# Fitting a nanobody to a helix-turn-helix protein

The target, an HTH cro/C1-type domain-containing protein, offers a site where hydrophobic side chains lie among charged ones on helices and loops. A binder must cover the greasy surface without burying charges that have no partner.

Target sequence: MDGQELRRIRKKLDYNLRDFAEKVGISRAQLSKYEREVTGLSEERVNQIKQKIGLALVSECELHVHFDYL

Starting nanobody: QVQLVETGGGLVQAGGSLRLSCAASGSTSNILIMGWFRQAPGKEREFVATIFLLIDLIYYADSVKGRFTISRDNGKNMVYLQMHSLKPEDTAIYYCAALGLDKGSPRRFYYYWGQGTQVTVSS

The two are predicted to dock like this:
């Protein structure tokens, strides 16, 4: 997952930069740098962001799902 | 509107395998999560597996880890549950479920459920 893909995911989920940054646990400035590809995304950071997206969707949807990593 | 149709249920002996399919139709471009839930007689519906389609993030219930595999078909809005090493306690109605986003509504997310397919595992 690169910064352009991260932006596509954010827009598909209908989040602005501020709300998405809060959901994934990074600053808005850092999220903007990732999406504009000013700073690279490590594989570890990608996995952390993916897990935070999963948790945010579960929380908003009241989906009855157990996540061992959340 | 999204319609979900499950297929592939049936009767199988313990230790056997089955593959369930879920076909999504209608306004499927807004589906974010698909998954499987099951309900045994006299029990509450329980989570089995989900896939977050945008990021390919997959979660399993502990009771099925290592035995069940969820997957999807990129081109056809199809989600599959491959079940191996089936046990009598896996006997249930298996439901496909989907979570969709509605950008034009105060309520951002909607759930869709299939009618279910029966899986029966005999000794």
């Amino acid at each position: 997952m690169d910064g352009q893909e991260l932006r596509r995911i954010r827009k598909k989920l209908d989040y602005n930069l501020r709300d998405f940054a809060e959901k994934v646990g990074i600053s808005r400035a850092q999220l903007s740098k990732y999406e504009r590809e000013v700073t690279g995304l490590s594989e570890e950071r990608v996995n952390q962001i993916k897990q935070k997206i999963g948790l945010a969707l579960v929380s908003e949807c009241e989906l009855h799902v157990h996540f061992d990593y959340l | 509107q999204v319609q979900l149709v499950e297929t592939g249920g049936g009767l199988v002996q313990a230790g056997g395998s089955l593959r369930l399919s879920c076909a999504a139709s209608g306004s499927t471009s807004n589906i974010l999560i698909m998954g499987w839930f099951r309900q045994a007689p006299g029990k509450e519906r329980e989570f089995v597996a989900t896939i977050f389609l945008l990021i390919d993030l997959i979660y399993y219930a502990d009771s099925v880890k290592g035995r069940f595999t969820i997957s999807r078909d990129n081109g056809k809005n199809m989600v599959y549950l491959q079940m191996h090493s089936l046990k009598p306690e896996d006997t249930a109605i298996y439901y496909c479920a989907a979570l969709g986003l509605d950008k034009g509504s105060p309520r951002r997310f909607y759930y869709y459920w299939g009618q279910g397919t029966q899986v029966t595992v005999s000794s």

All structures and outcomes here are predictions, untested by experiment. Residues are numbered sequentially along each chain, not by an antibody scheme. Mutations are always in the binder, and each variant is compared with the parent sequence, the best design so far.

## Variant 1

Problem: What do Asn30→Gln in CDR1 and Leu101→Met in CDR3 do?

Solution: The calculation sees little difference, so the parent sequence stays. Asn30 only grazes target Lys12, and glutamine finds no lasting partner. Methionine, also hydrophobic, takes over leucine's contact with target Leu13.

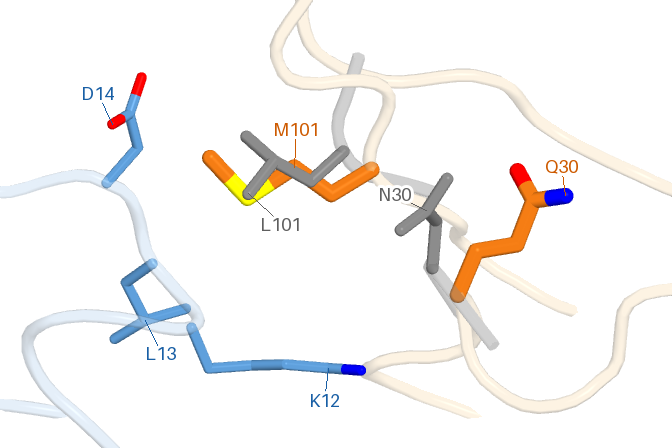
Asn30→Gln and Leu101→Met near target Lys12, Leu13 and Asp14, with old side chains gray, new ones orange and the target blue. Throughout, dashed lines are the polar contacts of just the one model drawn; the discussion ignores those that don't recur across predictions.

## Variant 2

Problem: How does Lys103→Phe in CDR3 fare?

Solution: It is disfavored by the calculation and dropped. Lysine lies against target Asp14, where a positive charge plausibly suits better than a nonpolar ring. The variant's pose is too uncertain to confirm this.

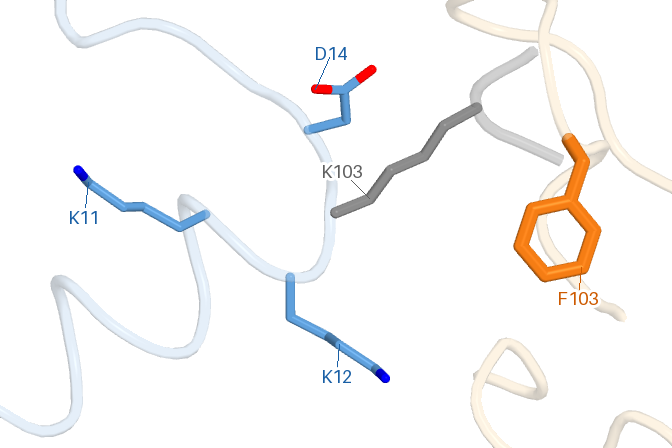
Lys103→Phe laid onto the parent's pose, near target Lys11, Lys12 and Asp14.

## Variant 3

Problem: What about Lys103→Tyr with Tyr59→Thr in CDR2?

Solution: The pair is expected to hurt and is set aside. It removes the lysine beside target Asp14 and the ring against target Phe67. No reliable pose emerges, and neither mutation can be singled out.

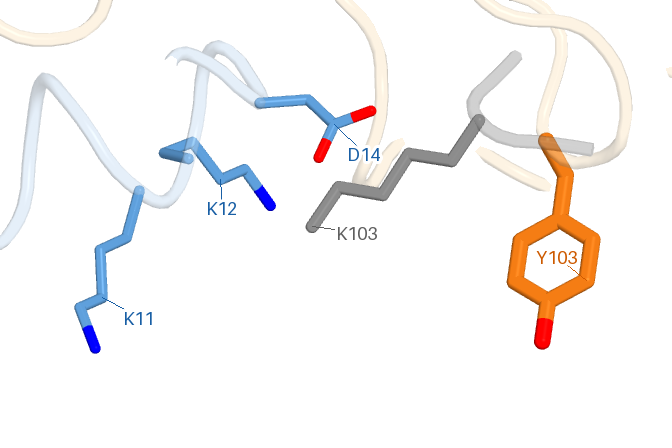
Lys103→Tyr laid onto the parent's pose, near target Lys11, Lys12 and Asp14.

## Variant 4

Problem: What follows from Leu32→Met in CDR1 and Phe52→Ile in CDR2?

Solution: The calculation favors this variant, which becomes the parent sequence. Flexible Met32 reaches target Lys12 as well as Leu13. Ile52 keeps target Gly54 and Leu57 but gives up Val58 and Phe67. Either longer reach or reduced bulk could account for the gain.

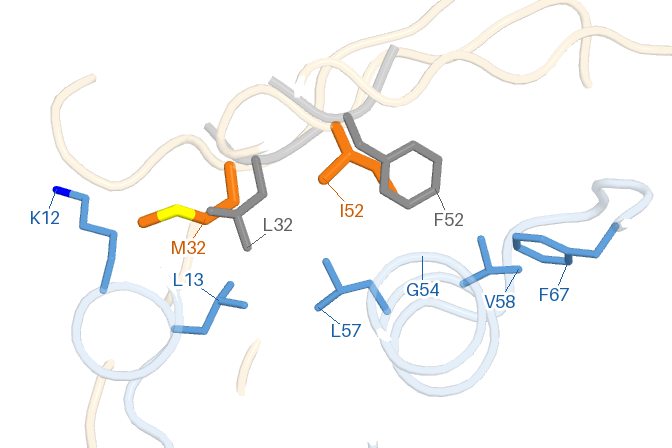
Leu32→Met and Phe52→Ile with target Lys12, Leu13, Gly54, Leu57, Val58 and Phe67.

## Variant 5

Problem: How do Tyr59→Gly in CDR2 and Leu99→Phe in CDR3 compare?

Solution: Together they are expected to help, and both carry forward. Glycine surrenders tyrosine's packing against target Val58 and Phe67. Phe99 covers target Leu63 as well as Cys61, while binder Ile33 shifts from target Leu63 to Leu57. Bulk may be better placed in CDR3.

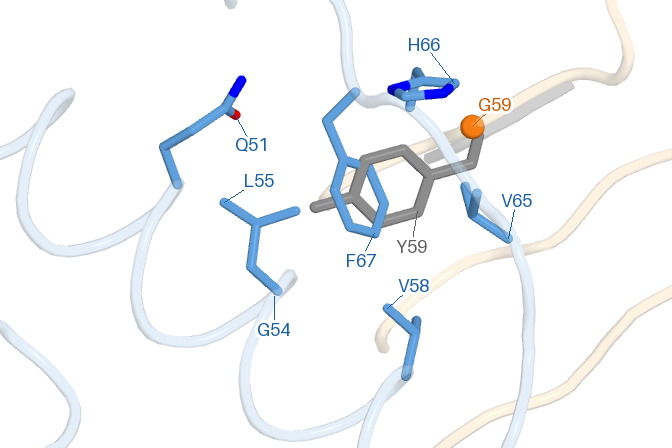
Tyr59→Gly near target Val58, Val65, His66 and Phe67.

## Variant 6

Problem: What happens with Lys103→Arg and Arg108→Pro, both in CDR3?

Solution: The calculation strongly disfavors them, and neither is kept. Arg108 forms a salt bridge with target Glu60 and hydrogen bonds to target Tyr15 and the Leu13 backbone. Proline can supply none of these, a likely cost. Arg103, meanwhile, only brushes target Asp14.

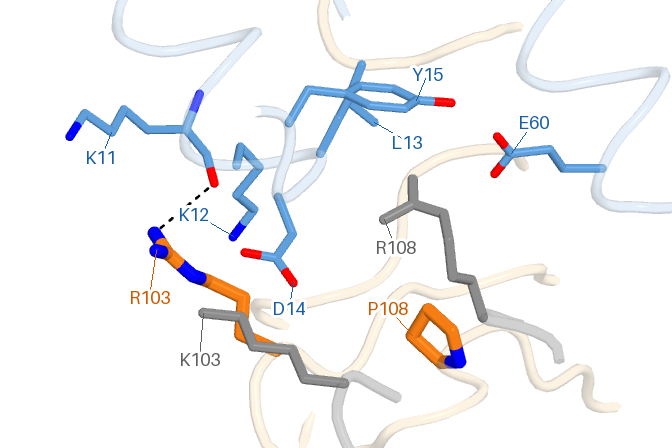
Lys103→Arg and Arg108→Pro near target Leu13, Asp14, Tyr15 and Glu60.

## Variant 7

Problem: What is the effect of Gly100→Ser and Phe109→Tyr in CDR3?

Solution: The pair is favored and enters the parent sequence. Position 100 has no lasting target contact either way. Tyr109 stays against target Glu60 and Cys61 but leaves Leu57. Its hydroxyl may suit the acidic neighbor, though the contacts offer no clear explanation.

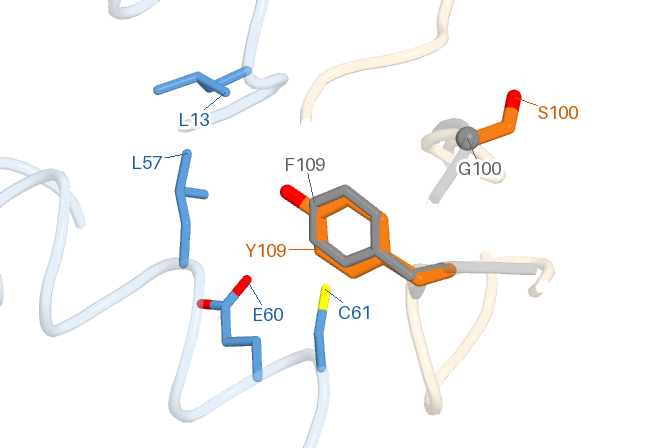
Gly100→Ser and Phe109→Tyr near target Leu13, Leu57, Glu60 and Cys61.

## Variant 8

Problem: How does Ile55→Pro in CDR2 fare alongside Arg108→Lys in CDR3?

Solution: This combination is expected to hurt badly and is discarded. Proline still meets target Lys50 and Ile53, although it may strain the loop. Lysine keeps the charge yet loses arginine's bonds to target Leu13, Tyr15 and Glu60, suggesting that charge alone is insufficient.

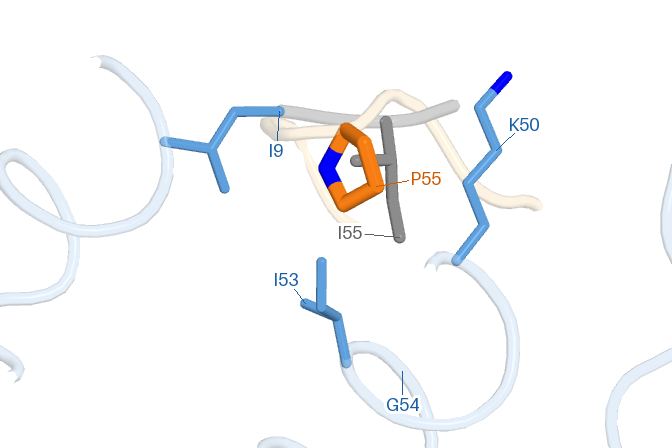
Ile55→Pro near target Ile9, Lys50, Ile53 and Gly54.

## Variant 9

Problem: What does Phe99→Gly in CDR3 do by itself?

Solution: It is heavily disfavored, so Phe99 stays. The ring covers target Cys61 and Leu63, whereas glycine scarcely reaches Cys61. The loss probably leaves a hydrophobic patch uncovered and may loosen the loop.

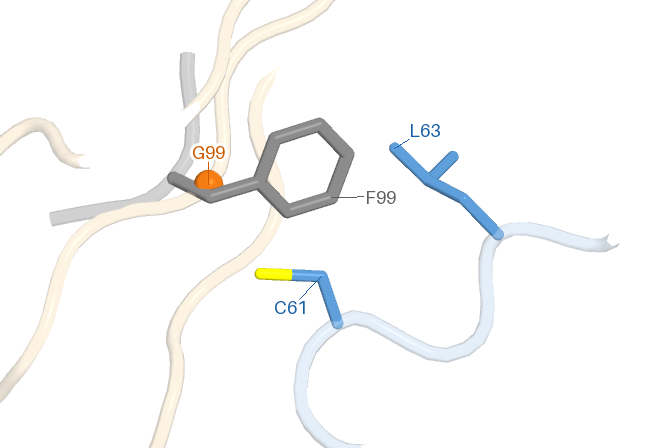
Phe99→Gly beside target Cys61 and Leu63.

## Variant 10

Problem: And Gly59→Met in CDR2?

Solution: The calculation disfavors it by a wide margin, and glycine remains. Methionine gains packing against target Val58 and Phe67, but binder Thr50 loses target Val65 and binder Ile52 loses target Phe67. The added bulk seems to displace its neighbors.

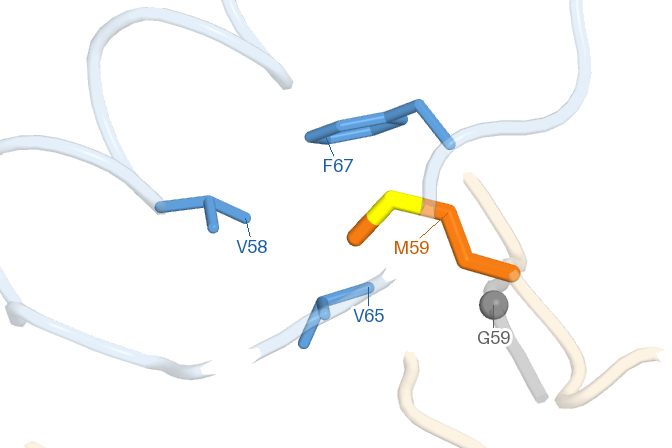
Gly59→Met beside target Val58, Val65 and Phe67.

## Variant 11

Problem: What comes of Met32→Leu in CDR1 with Tyr111→Asp in CDR3?

Solution: They are expected to hurt and are not adopted. Leucine retains target Leu13 but loses Lys12. Aspartate forfeits tyrosine's packing on target Cys61 and the hydrogen bond to its backbone, and may be unwelcome near that acidic stretch. Either mutation could be responsible.

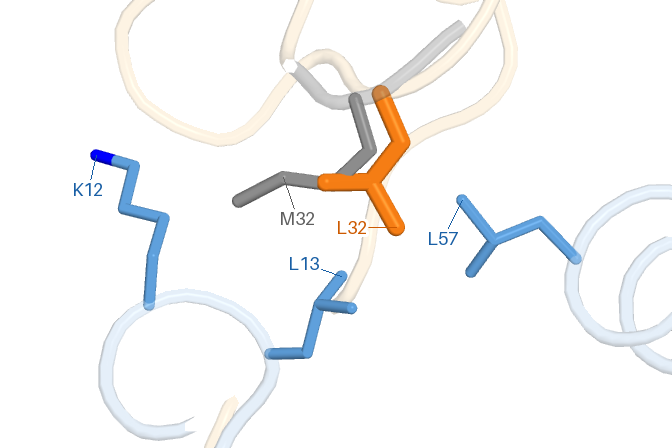
Met32→Leu near target Lys12, Leu13 and Leu57.

## Variant 12

Problem: How do Ile55→Val in CDR2 and Leu101→Asp in CDR3 perform?

Solution: The pair is sharply disfavored, leaving the parent sequence unchanged. Valine preserves contact with target Lys50 and Ile53. Aspartate largely withdraws from target Leu13, which binder Met32 also loses. A charge beside that nonpolar residue is the likelier cause, since methionine is tolerated at 101.

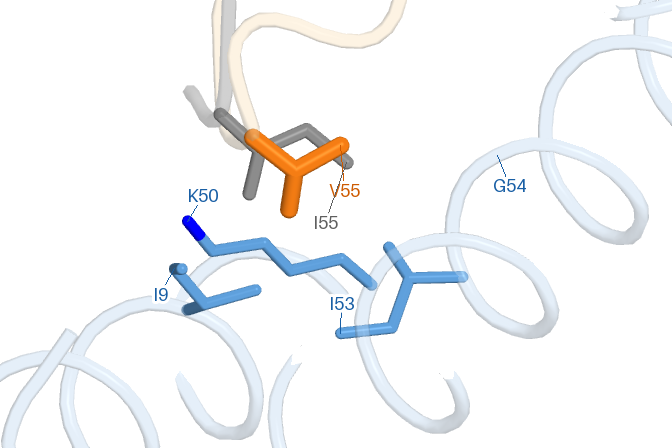
Ile55→Val near target Ile9, Lys50, Ile53 and Gly54.

## Variant 13

Problem: What does Tyr110→Thr in CDR3 change?

Solution: It is expected to help and joins the parent sequence. Neither residue steadily touches the target, but hydrogen bonds appear nearby: binder Gly104 to target Asp14, binder Arg107 to target Tyr15, and binder Tyr109 to target Glu60. Threonine may let the loop settle differently.

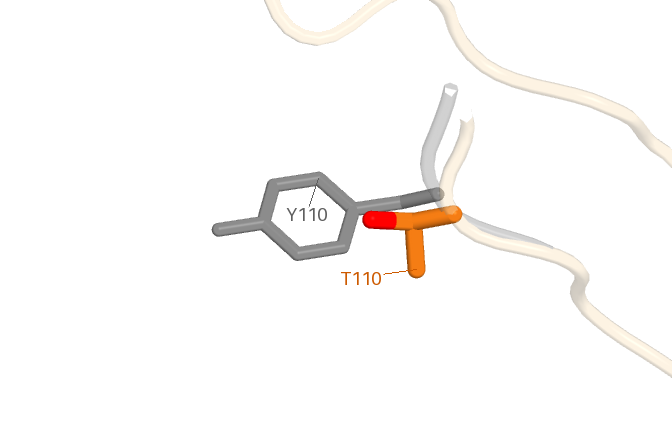
Tyr110→Thr, with no target residue close enough to draw.

## Variant 14

Problem: What results from Arg107→Lys in CDR3?

Solution: The calculation strongly disfavors it, so arginine stays. Arg107 now holds the salt bridge to target Glu60 and hydrogen bonds to target Tyr15 and the backbone of Leu13 and Asp14. Lysine merely skims Glu60, and binder Arg108 steps in without rescuing the variant. Arginine's broad guanidinium group probably bridges these partners as a single amine cannot.

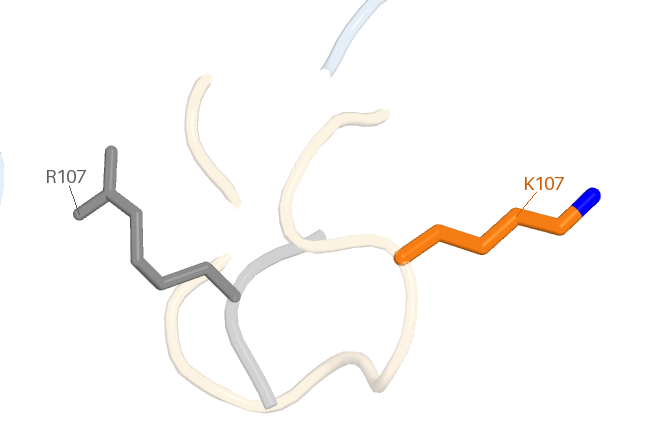
Arg107→Lys with the parent laid onto the new pose and no target residue close enough to draw.

## Variant 15

Problem: How do Leu54→Asn and Leu57→Phe in CDR2 fare?

Solution: They are expected to hurt greatly, and both are dropped. Polar asparagine loses leucine's close fit against target Lys12 and Leu13. Phenylalanine spreads beyond target Phe67 to Gln51, Gly54, Leu55 and Val58, while binder Ile52 loses target Phe67. Lost hydrophobic cover, crowding or both may be to blame.

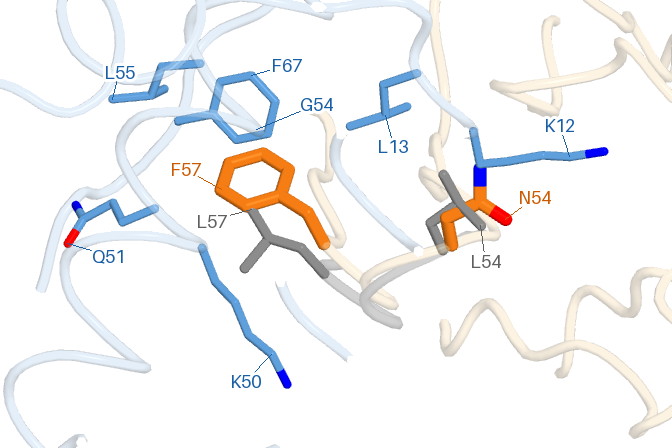
Leu54→Asn and Leu57→Phe near target Lys12, Leu13, Gln51, Gly54, Leu55 and Phe67.

## Variant 16

Problem: What about Tyr109→Ser and Tyr111→Asn in CDR3?

Solution: This variant is heavily disfavored and goes no further. Serine still touches target Cys61 but loses Glu60, and asparagine lacks tyrosine's hydrogen bond to the target's Cys61 backbone. Both side chains appear too short for these roles.

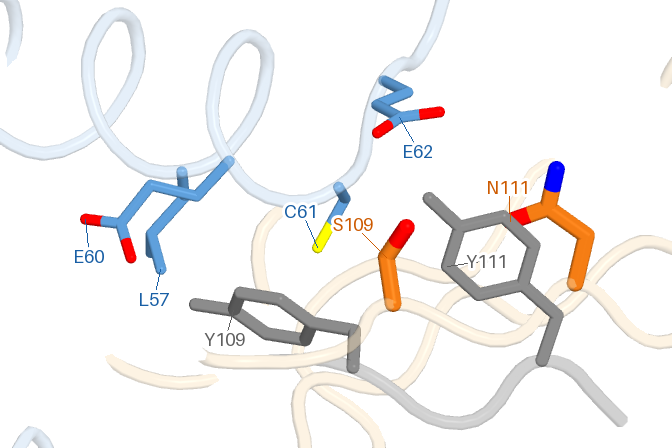
Tyr109→Ser and Tyr111→Asn near target Leu57, Glu60, Cys61 and Glu62.

## Variant 17

Problem: What do Ile33→Leu in CDR1 and Tyr111→Arg in CDR3 do?

Solution: The calculation finds them roughly neutral, and the parent sequence stands. Leucine keeps target Leu57 and trades Val58 and Leu63 for Cys61. Arginine preserves the hydrogen bond to the target's Cys61 backbone, suggesting that a long donor can stand in for the ring.

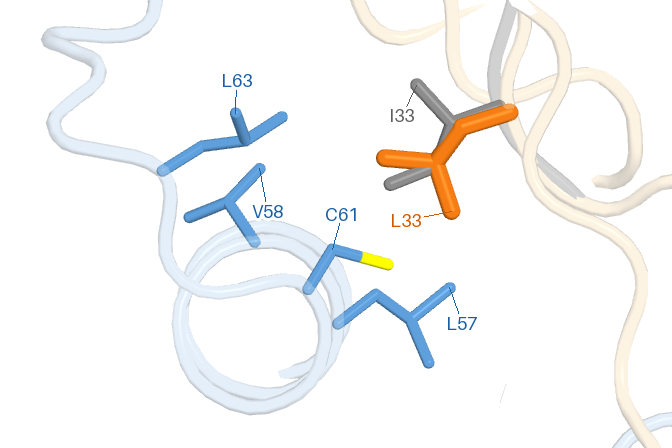
Ile33→Leu near target Leu57, Val58, Cys61 and Leu63.

## What this target wants

The best design is variant 13, which carries Leu32→Met, Phe52→Ile, Tyr59→Gly, Leu99→Phe, Gly100→Ser, Phe109→Tyr and Tyr110→Thr. The calculation favors it far above the start and models its interface confidently.

Final sequence: QVQLVETGGGLVQAGGSLRLSCAASGSTSNIMIMGWFRQAPGKEREFVATIILLIDLIGYADSVKGRFTISRDNGKNMVYLQMHSLKPEDTAIYYCAAFSLDKGSPRRYTYYWGQGTQVTVSS

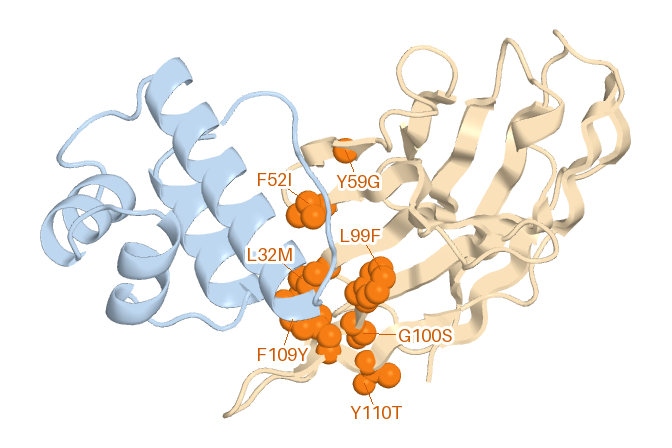
The final complex, with the target pale blue, the binder pale orange and mutated side chains as orange spheres.

The predictions favor hydrophobic side chains at binder positions 32, 54 and 101 around target Leu13, and phenylalanine at 99 over target Cys61 and Leu63. Aliphatic binder residues at 33, 52, 55 and 57 cover further surface from target Lys50 to Phe67.

For polar contacts, they favor binder Arg107 bridging target Tyr15, Glu60 and nearby backbone, binder Lys103 beside target Asp14, and binder Tyr109 at target Glu60. Binder position 111 appears to need a long hydrogen-bond donor, and threonine is preferred to tyrosine at 110.

The predictions argue against methionine's bulk at 59, glycine at 99, phenylalanine at 103 and lysine at 107. With less certainty, because the mutations come in pairs, they also discourage replacing Arg108, shortening 109 or 111, and placing short polar residues at 54 or 101.